Scientist: A leucine on one of the target's helices meets several binder side chains at once. The target is a bacterial CRM domain-containing protein, and the binder is a nanobody, numbered sequentially.

Target: MTLNKAQLKTLKQLSHHLEPIILMGGKGLTEAVHKEIDLALDSHELIKIKLSSKEKAEKELLAETICKKHDATLIAQIGHVITIYRKSQKPSDSEGA

Starting nanobody: QVQLQESGGGLVQPGGSLRLSCSASGSSISDYIMGWYRQALGKQRELVANILNAGTSYYIDSVKGRFTISRDNAKNMVYLQMNSLKPEDTAVYFCNALDIRPSTSDDGNEYWGQGTQVTVSS

Predicted starting complex, target first:
Amino acid sequence: MTLNKAQLKTLKQLSHHLEPIILMGGKGLTEAVHKEIDLALDSHELIKIKLSSKEKAEKELLAETICKKHDATLIAQIGHVITIYRKSQKPSDSEGA
Amino acid sequence: QVQLQESGGGLVQPGGSLRLSCSASGSSISDYIMGWYRQALGKQRELVANILNAGTSYYIDSVKGRFTISRDNAKNMVYLQMNSLKPEDTAVYFCNALDIRPSTSDDGNEYWGQGTQVTVSS
């Protein structure tokens, strides 16, 4: 269990007008895509990813794989697009000592 | 546990502007999704806008383009700039803080201010 109902509702509302910033291509979930996801989560915390698969089971596996790899929470999955959240791991401070 | 105090409400003519402020104490707002809600007389409280720490924000359609939410984590402040005010914007406006840290055992993750009245009347 990671987020409660109020947290999920709020993050879904925040995500409503977002466009996918990561579009998976035919090569799928490559190391380059993983690096893109990590950077996007650090910069934005809440992002949408357009998955490469059309099959429901494969989309669910991709979503689970992405969330586990990046320690992110699945907020929504609508069609080929997932919405994921990760609180920024590099806050604005540069490590004070 | 964050404590929230709103200010900046008042009486304004249609087409006017107001800037609401929310001062937070007890915790840094950097751990929270911050937001503004409003409740008009006889109506349910509704979301107006909210904002993530990273700056992503959402607005309901009726205020989009007229209202701007912002946050200043260094000052522990959240703002709502309200322009082109209409009589239908009349409501009590509440600051809201939602703790975004994962927890299944902590029901104390959402906090509210006392509210500030905004009245838009000719």
């Amino acid at each position: 269990m990671t987020l409660n109902k109020a947290q999920l509702k709020t993050l879904k509302q925040l995500s409503h007008h977002l466009e996918p910033i990561i579009l998976m291509g035919g090569k799928g979930l490559t190391e380059a895509v993983h690096k893109e996801i990590d950077l996007a989560l650090d910069s934005h915390e809440l992002i949408k990813i357009k998955l490469s698969s059309k099959e429901k089971a494969e989309k669910e596996l991709l979503a689970e794989t992405i969330c586990k790899k990046h320690d992110a929470t699945l907020i929504a999955q609508i069609g080929h697009v997932i919405t994921i959240y990760r609180k920024s791991q590099k806050p604005s401070d540069s490590e004070g000592a | 546990q964050v404590q929230l105090q709103e200010s900046g409400g008042g009486l304004v003519q249609p087409g006017g502007s107001l800037r609401l402020s929310c001062s937070a104490s007890g915790s840094s707002i950097s751990d929270y999704i911050m937001g503004w809600y409003r409740q008009a007389l006889g109506k349910q409280r509704e979301l107006v806008a909210n904002i993530l720490n990273a700056g992503t924000s959402y607005y309901i359609d009726s205020v989009k383009g007229r209202f701007t939410i912002s946050r200043d984590n260094a000052k522990n402040m959240v703002y709502l700039q309200m322009n082109s005010l209409k009589p239908e914007d009349t409501a009590v406006y509440f600051c809201n803080a939602l703790d975004i840290r994962p927890s299944t055992s902590d029901d104390g993750n959402e906090y509210w201010g006392q509210g500030t009245q905004v009245t838009v009347s000719s």

What surrounds that leucine?

Colleague: It is the target's L14, with T10, L11, Q13 and strand residue L46 nearby. Binder CDR1 and CDR2 cover this patch, while CDR3 reaches toward the target's Q7, Y85 and N-terminus. Every structure and change in binding here is computed, not measured.

Scientist: Take binder mutant T56S+R101G+T104L. T56 in CDR2 rests on target L18. In CDR3, R101's backbone hydrogen-bonds to target Q7, and T104 has no steady partner. Which binds more strongly, mutant or start?

Colleague: The start, by prediction. The mutant cannot be placed reliably. A lost methyl group or a loop loosened by glycine could be responsible.

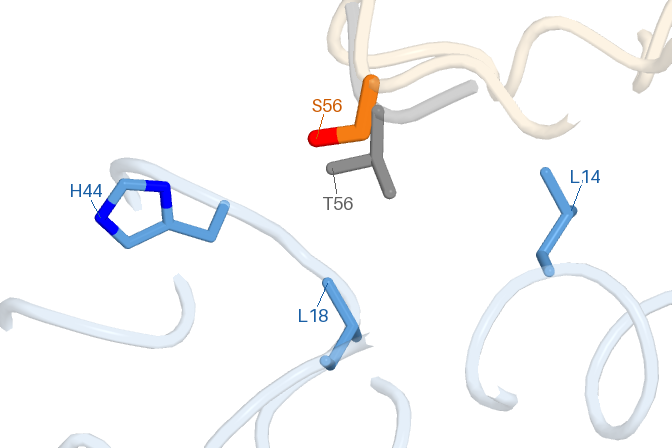
T56S overlaid on the earlier pose near target L14, L18 and H44, with the old side chain gray, the new one orange and target residues blue. In every panel, a dashed line is a polar contact in that particular model; the text counts only contacts that most of the models share.

Scientist: In A54R+D107E+N109Q, CDR2's A54 lies against target H44 and E45. In CDR3, D107 is free and N109 grazes target N4 and Q7. Is the effect positive, negative or null?

Colleague: Essentially null, as modelled. R54 keeps those neighbors and hydrogen-bonds to target S88, but binder I100 loses target L11. Gain and loss may cancel.

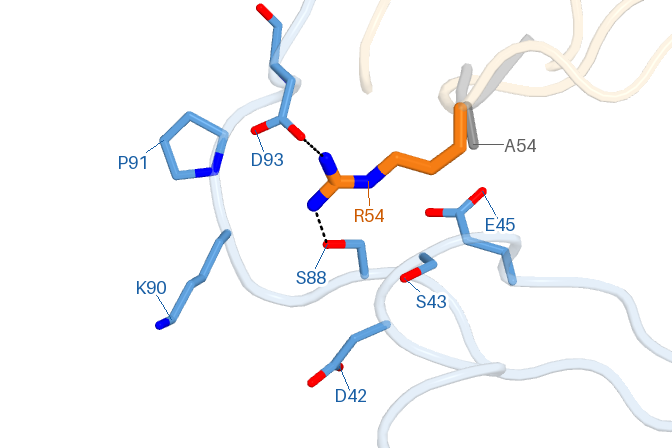
A54R near target S43, E45 and S88.

Scientist: N50D+N53S+S103K changes CDR2's N50, against target L14, and N53, brushing target E45. CDR3's S103 pairs backbones with target T2. Does it retain less affinity?

Colleague: Yes, less is predicted, and no dependable pose emerges. A charge beside leucine is plausibly costly, though the other edits could contribute.

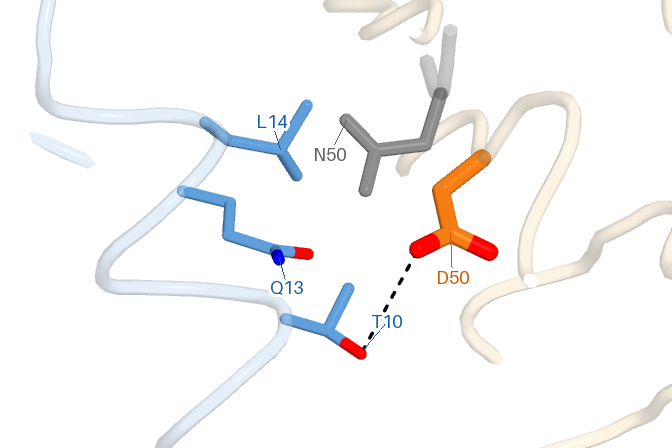
N50D near target T10, Q13 and L14.

Scientist: CDR3's I100 sits against target Q7, L11 and Y85. Does I100M weaken or strengthen binding?

Colleague: It greatly strengthens predicted binding, giving a new best design. M100 touches the same residues, and binder A54 gains a backbone hydrogen bond to target E45. Flexible, unbranched methionine probably fits this hydrophobic spot more comfortably.

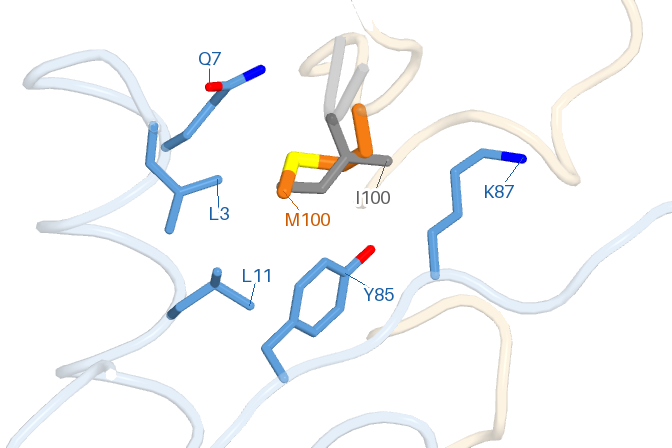
I100M among target L3, Q7, L11, Y85 and K87.

Scientist: D106 in CDR3 has no steady partner. How does D106E rank against the best design so far?

Colleague: They look equivalent in the predictions, so D106 stays. E106 only skims target N4, and the same charge with slightly more reach seems to add little.

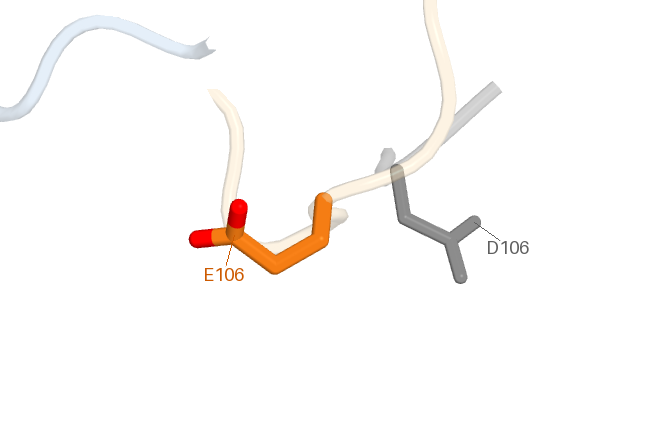
D106E, with no target residue close enough to be drawn.

Scientist: For I33W+S57G+Y58P, CDR1's I33 touches target T10, L11 and L14. In CDR2, S57 grazes L14, and Y58 covers target Q13, L14 and H17. What is the effect on affinity?

Colleague: Strongly negative, as computed. The pose shifts, with W33 reaching target Q7 and Y85. Binder D31 loses its salt bridge to target K87, and binder L52 leaves L14. Tryptophan may be too bulky, though glycine and proline could also distort CDR2.

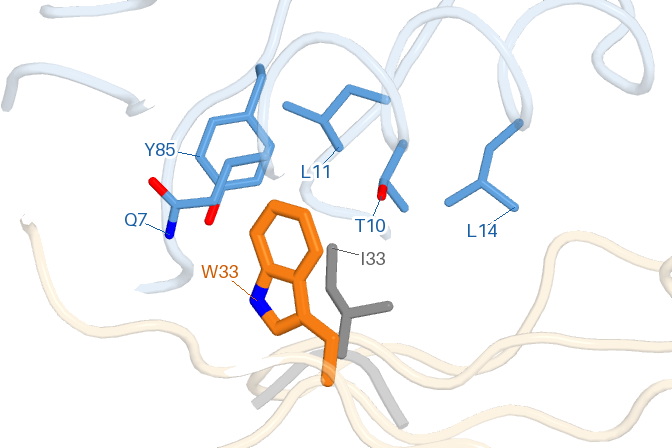
I33W among target Q7, T10, L11, L14 and Y85.

Scientist: S30T+I33V+Y58R changes I33 and Y58 differently, along with CDR1's S30, which grazes target K90. Does it hold less affinity?

Colleague: No, it is predicted to hold more, and becomes the best design so far. V33 keeps target T10 and L14, and R58 keeps Q13 and L14. Binder N53 now hydrogen-bonds to target E45, and binder R101 meets target K87. The smaller valine may let the loops settle, but no edit is isolated.

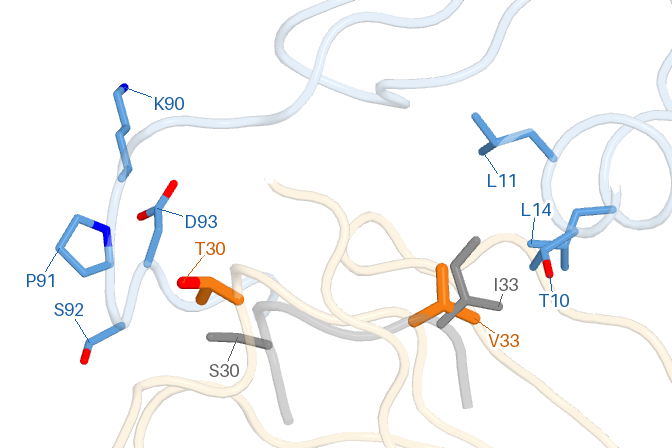
I33V and S30T with target T10, L11, L14, K90 and S92.

Scientist: In S57T+R58Y+S103G, S57 brushes target L14, R58 lies on Q13 and L14, and S103 pairs backbones with target T2 and N4. Weaker or stronger?

Colleague: Weaker, by prediction. T57 and Y58 keep their predecessors' contacts, but G103 lets go, and binder R101 leaves target K87. Glycine may leave the loop too mobile to pair with the target's N-terminus.

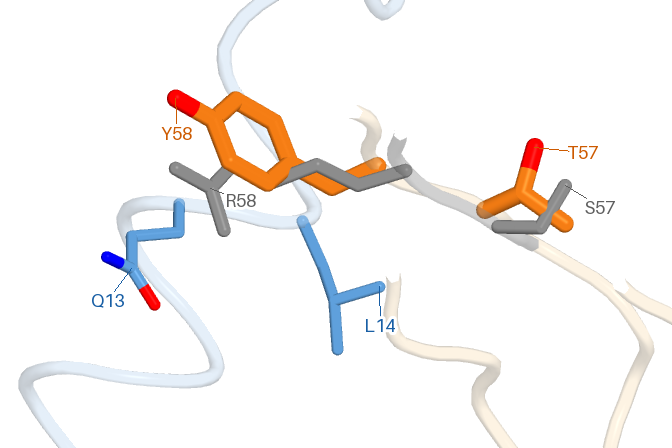
R58Y and S57T beside target Q13 and L14.

Scientist: N50I+A54N+S103Q alters N50 on target L14, A54 on target H44 and E45, and S103 with its backbone pairing. Which ranks higher, this or the best design so far?

Colleague: The best design so far, by a wide computed margin. The mutant finds no trustworthy pose. With several interface positions disturbed together, the cause is unclear.

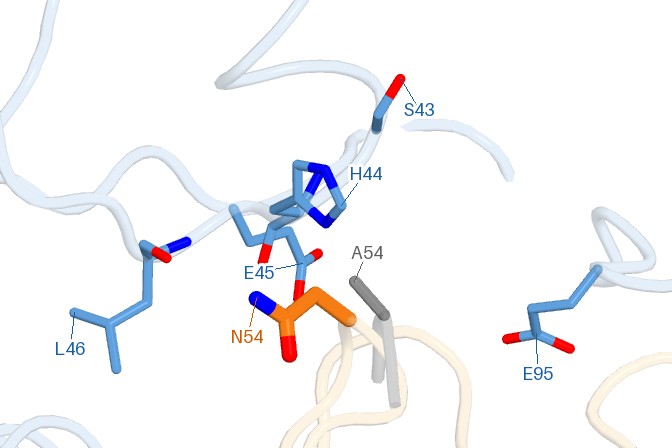
A54N overlaid on the earlier pose near target H44, E45 and L46.

Scientist: R101 touches target K87 and bonds to Q7 through its backbone. Is R101S positive, negative or null?

Colleague: Negative, in the prediction. S101 merely grazes Q7, and the K87 contact disappears. The long side chain may help position the backbone for its hydrogen bond.

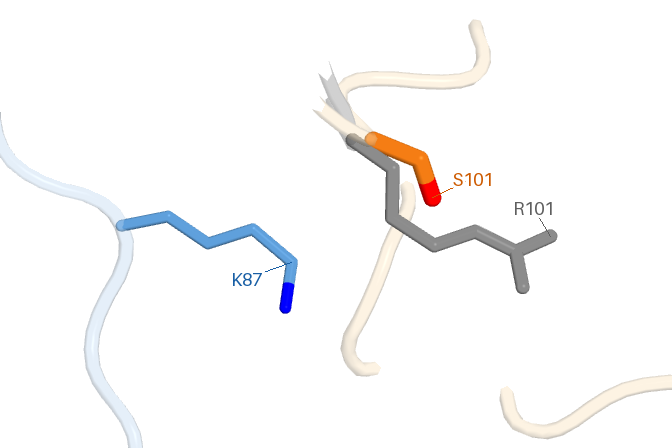
R101S beside target K87.

Scientist: D31Q+N53H+M100V involves CDR1's D31, salt-bridged to target K87, N53, bonded to target E45, and M100, against target Q7, L11 and Y85. Is less affinity retained?

Colleague: Far less is expected, and the pose is unresolved. Glutamine cannot form the salt bridge, and valine is short and branched, but the blame cannot be divided.

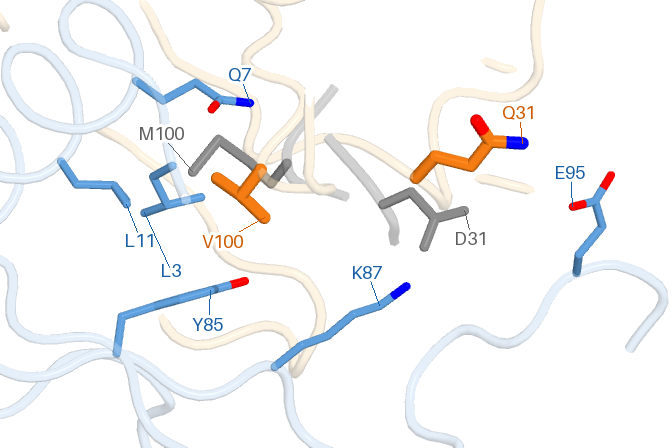
M100V and D31Q near target Q7, L11, Y85 and K87.

Scientist: R58 rests on target Q13 and L14. Does R58T weaken or strengthen binding?

Colleague: It weakens modelled binding. T58 touches both, yet binder N53 loses its bond to target E45 and binder R101 leaves K87. A short side chain may support the pose less well.

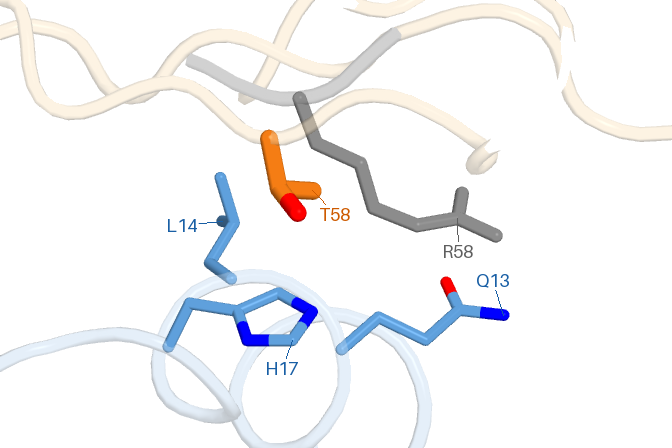
R58T near target Q13, L14 and H17.

Scientist: CDR3's L98 touches target A6 and T10. How does L98I compare with the best design so far?

Colleague: Its predicted binding is far weaker. I98 keeps only T10. Binder N109 gains a hydrogen bond to target N4, but the same N53 and R101 contacts vanish. Branching nearer the backbone probably spoils the fit against the helix, despite identical size.

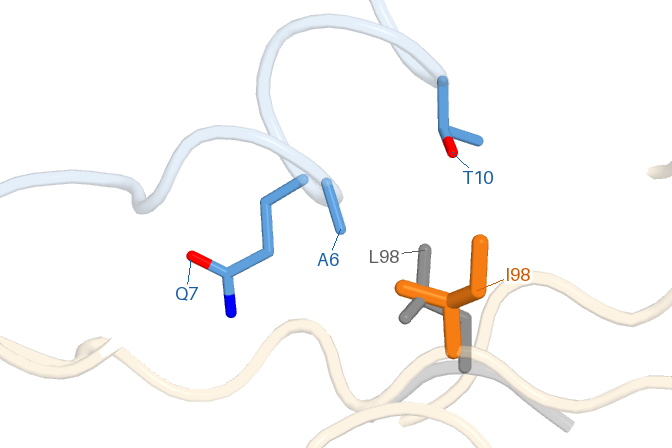
L98I beside target A6, Q7 and T10.

Scientist: D31Q+L52K+S105Q changes D31, paired with target K87, CDR2's L52, on target L14 and L46, and CDR3's S105, whose backbone bonds to target N4. What is the effect?

Colleague: Strongly negative by prediction, with no credible pose. Lysine would put a charge between leucines while the salt bridge is removed, and either could be costly.

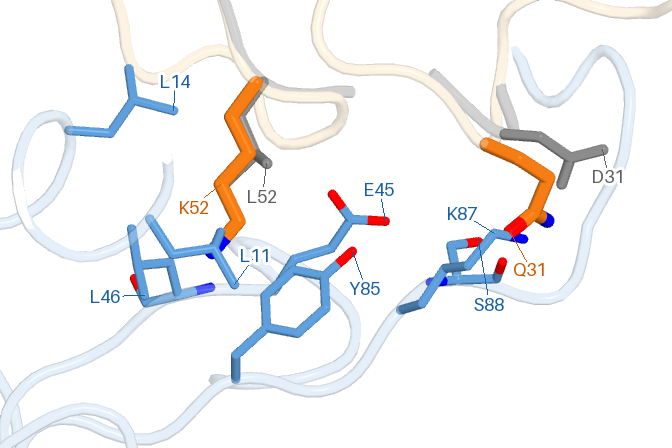
L52K and D31Q overlaid on the earlier pose near target L14, L46 and K87.

Scientist: M100Q again changes the residue against target Q7, L11 and Y85. Does it retain less affinity?

Colleague: Yes, far less as computed, and its placement is uncertain. Glutamine resembles methionine in length but is polar. Alongside I100M, this suggests the spot needs both hydrophobicity and the right shape.

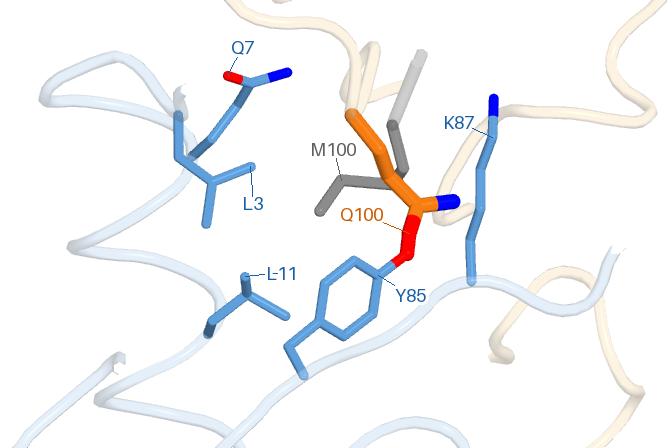
M100Q among target L3, Q7, L11 and Y85.

Scientist: In T56I+S57H+R101E, T56 now touches target L14, S57 grazes it, and R101 meets target Q7 and K87. Does binding weaken or strengthen?

Colleague: It is predicted to weaken. I56 reaches target L14, L18 and L46, and E101 forms a salt bridge with K87, while binder L52 loses L14. The contacts look mostly favorable and do not readily explain the result.

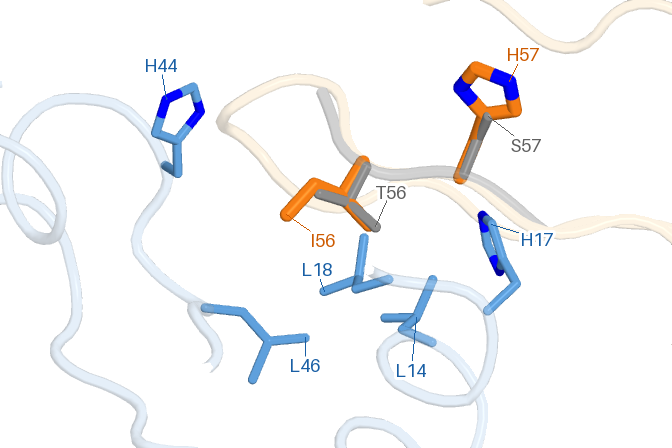
T56I and S57H near target L14, H17, L18 and L46.

Scientist: For S28A+A54F+D106S, CDR1's S28 brushes target S92, A54 sits on target H44 and E45, and D106 now bonds to target K5's backbone. Which binds more strongly?

Colleague: The best design so far, according to the predictions. F54 adds target S43 and S88, but S106 detaches, and binder N53 and R101 lose their hydrogen bonds. The ring's added surface apparently fails to compensate.

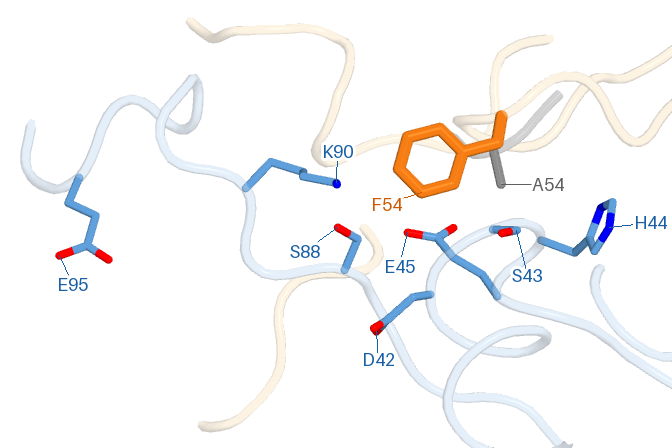
A54F near target S43, H44, E45 and S88.

Scientist: S28W+T30Q+S105Q changes S28 and T30, which skim the target's tail around K90 and S92, and S105, bonded to target N4. Positive, negative or null?

Colleague: About null, as modelled, so nothing is kept. W28 reaches target G96 and A97, and Q30 bonds to target D93, while Q105 loses the N4 bond. The tail may be too mobile to reward contact.

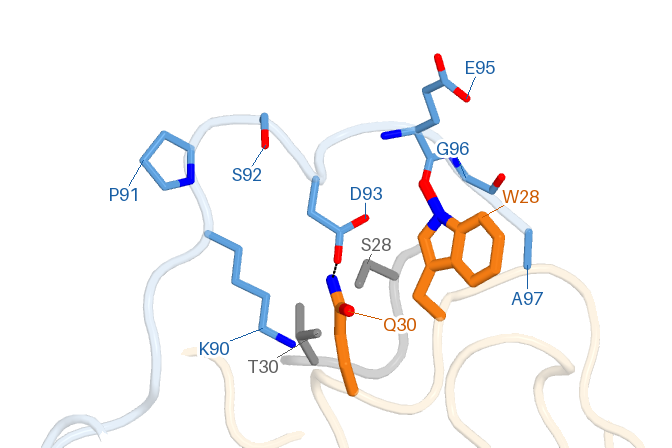
T30Q and S28W near target K90, S92, D93, G96 and A97.

Scientist: In T56I+R58Y+E110N, T56 touches target L14, R58 touches Q13 and L14, and CDR3's E110 has no steady partner. Is less affinity retained?

Colleague: No, more is predicted, and these edits are kept. I56 spans target L14, L18 and L46, Y58 keeps Q13 and L14, and N110 grazes target A6. Binder framework residue K64 bonds to target H17, and M100 takes over from R101 against target K87. Better leucine coverage may help, but T56I and R58Y each appeared in weaker mutants, so context matters.

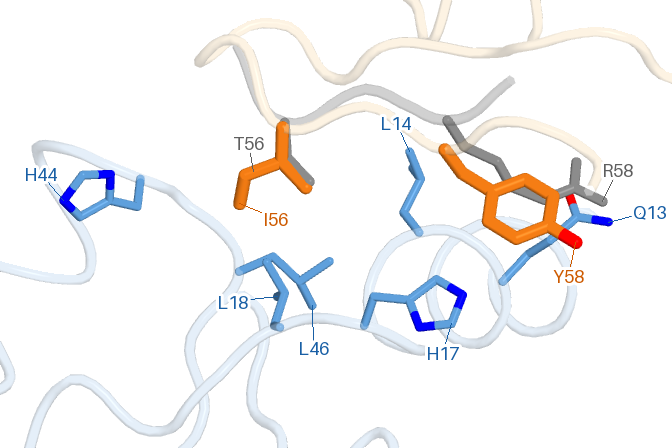
T56I and R58Y near target Q13, L14, H17, L18 and L46.

Scientist: Which design is best overall?

Colleague: That one, carrying S30T+I33V+T56I+I100M+E110N, with tyrosine restored at 58. Its modelled interface is confident, and its predicted binding far exceeds the start's.

Final nanobody: QVQLQESGGGLVQPGGSLRLSCSASGSSITDYVMGWYRQALGKQRELVANILNAGISYYIDSVKGRFTISRDNAKNMVYLQMNSLKPEDTAVYFCNALDMRPSTSDDGNNYWGQGTQVTVSS

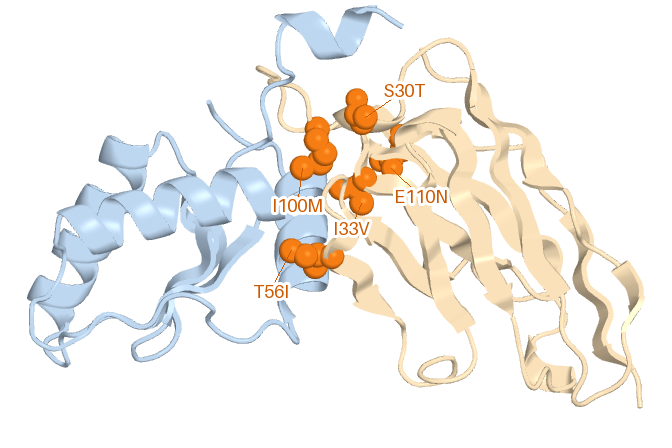
The final complex, with the target pale blue, the binder pale orange and side chains differing from the start as orange spheres.

Scientist: What does this target want from a binder?

Colleague: The predictions favor well-fitted hydrophobic side chains. The clearest cases are binder M100 against target L11 and Y85, and binder L98 against target A6 and T10. Around target L14 they favor modestly sized V33, L52 and I56, neutral N50, and a large residue at 58, tyrosine or arginine.

Polar contacts frame this core: binder D31 with target K87, binder N53 and the A54 backbone with target E45, and the CDR3 backbone with target Q7, seemingly supported by R101.

The predictions disfavor glutamine or isoleucine at 100, isoleucine at 98, and short replacements at 58 or 101. Less certainly, since those edits came in groups, they argue against tryptophan at 33, charge at 50 or 52, and replacing D31 or S103. Extra contacts with the target's tail bring no evident gain in predicted binding.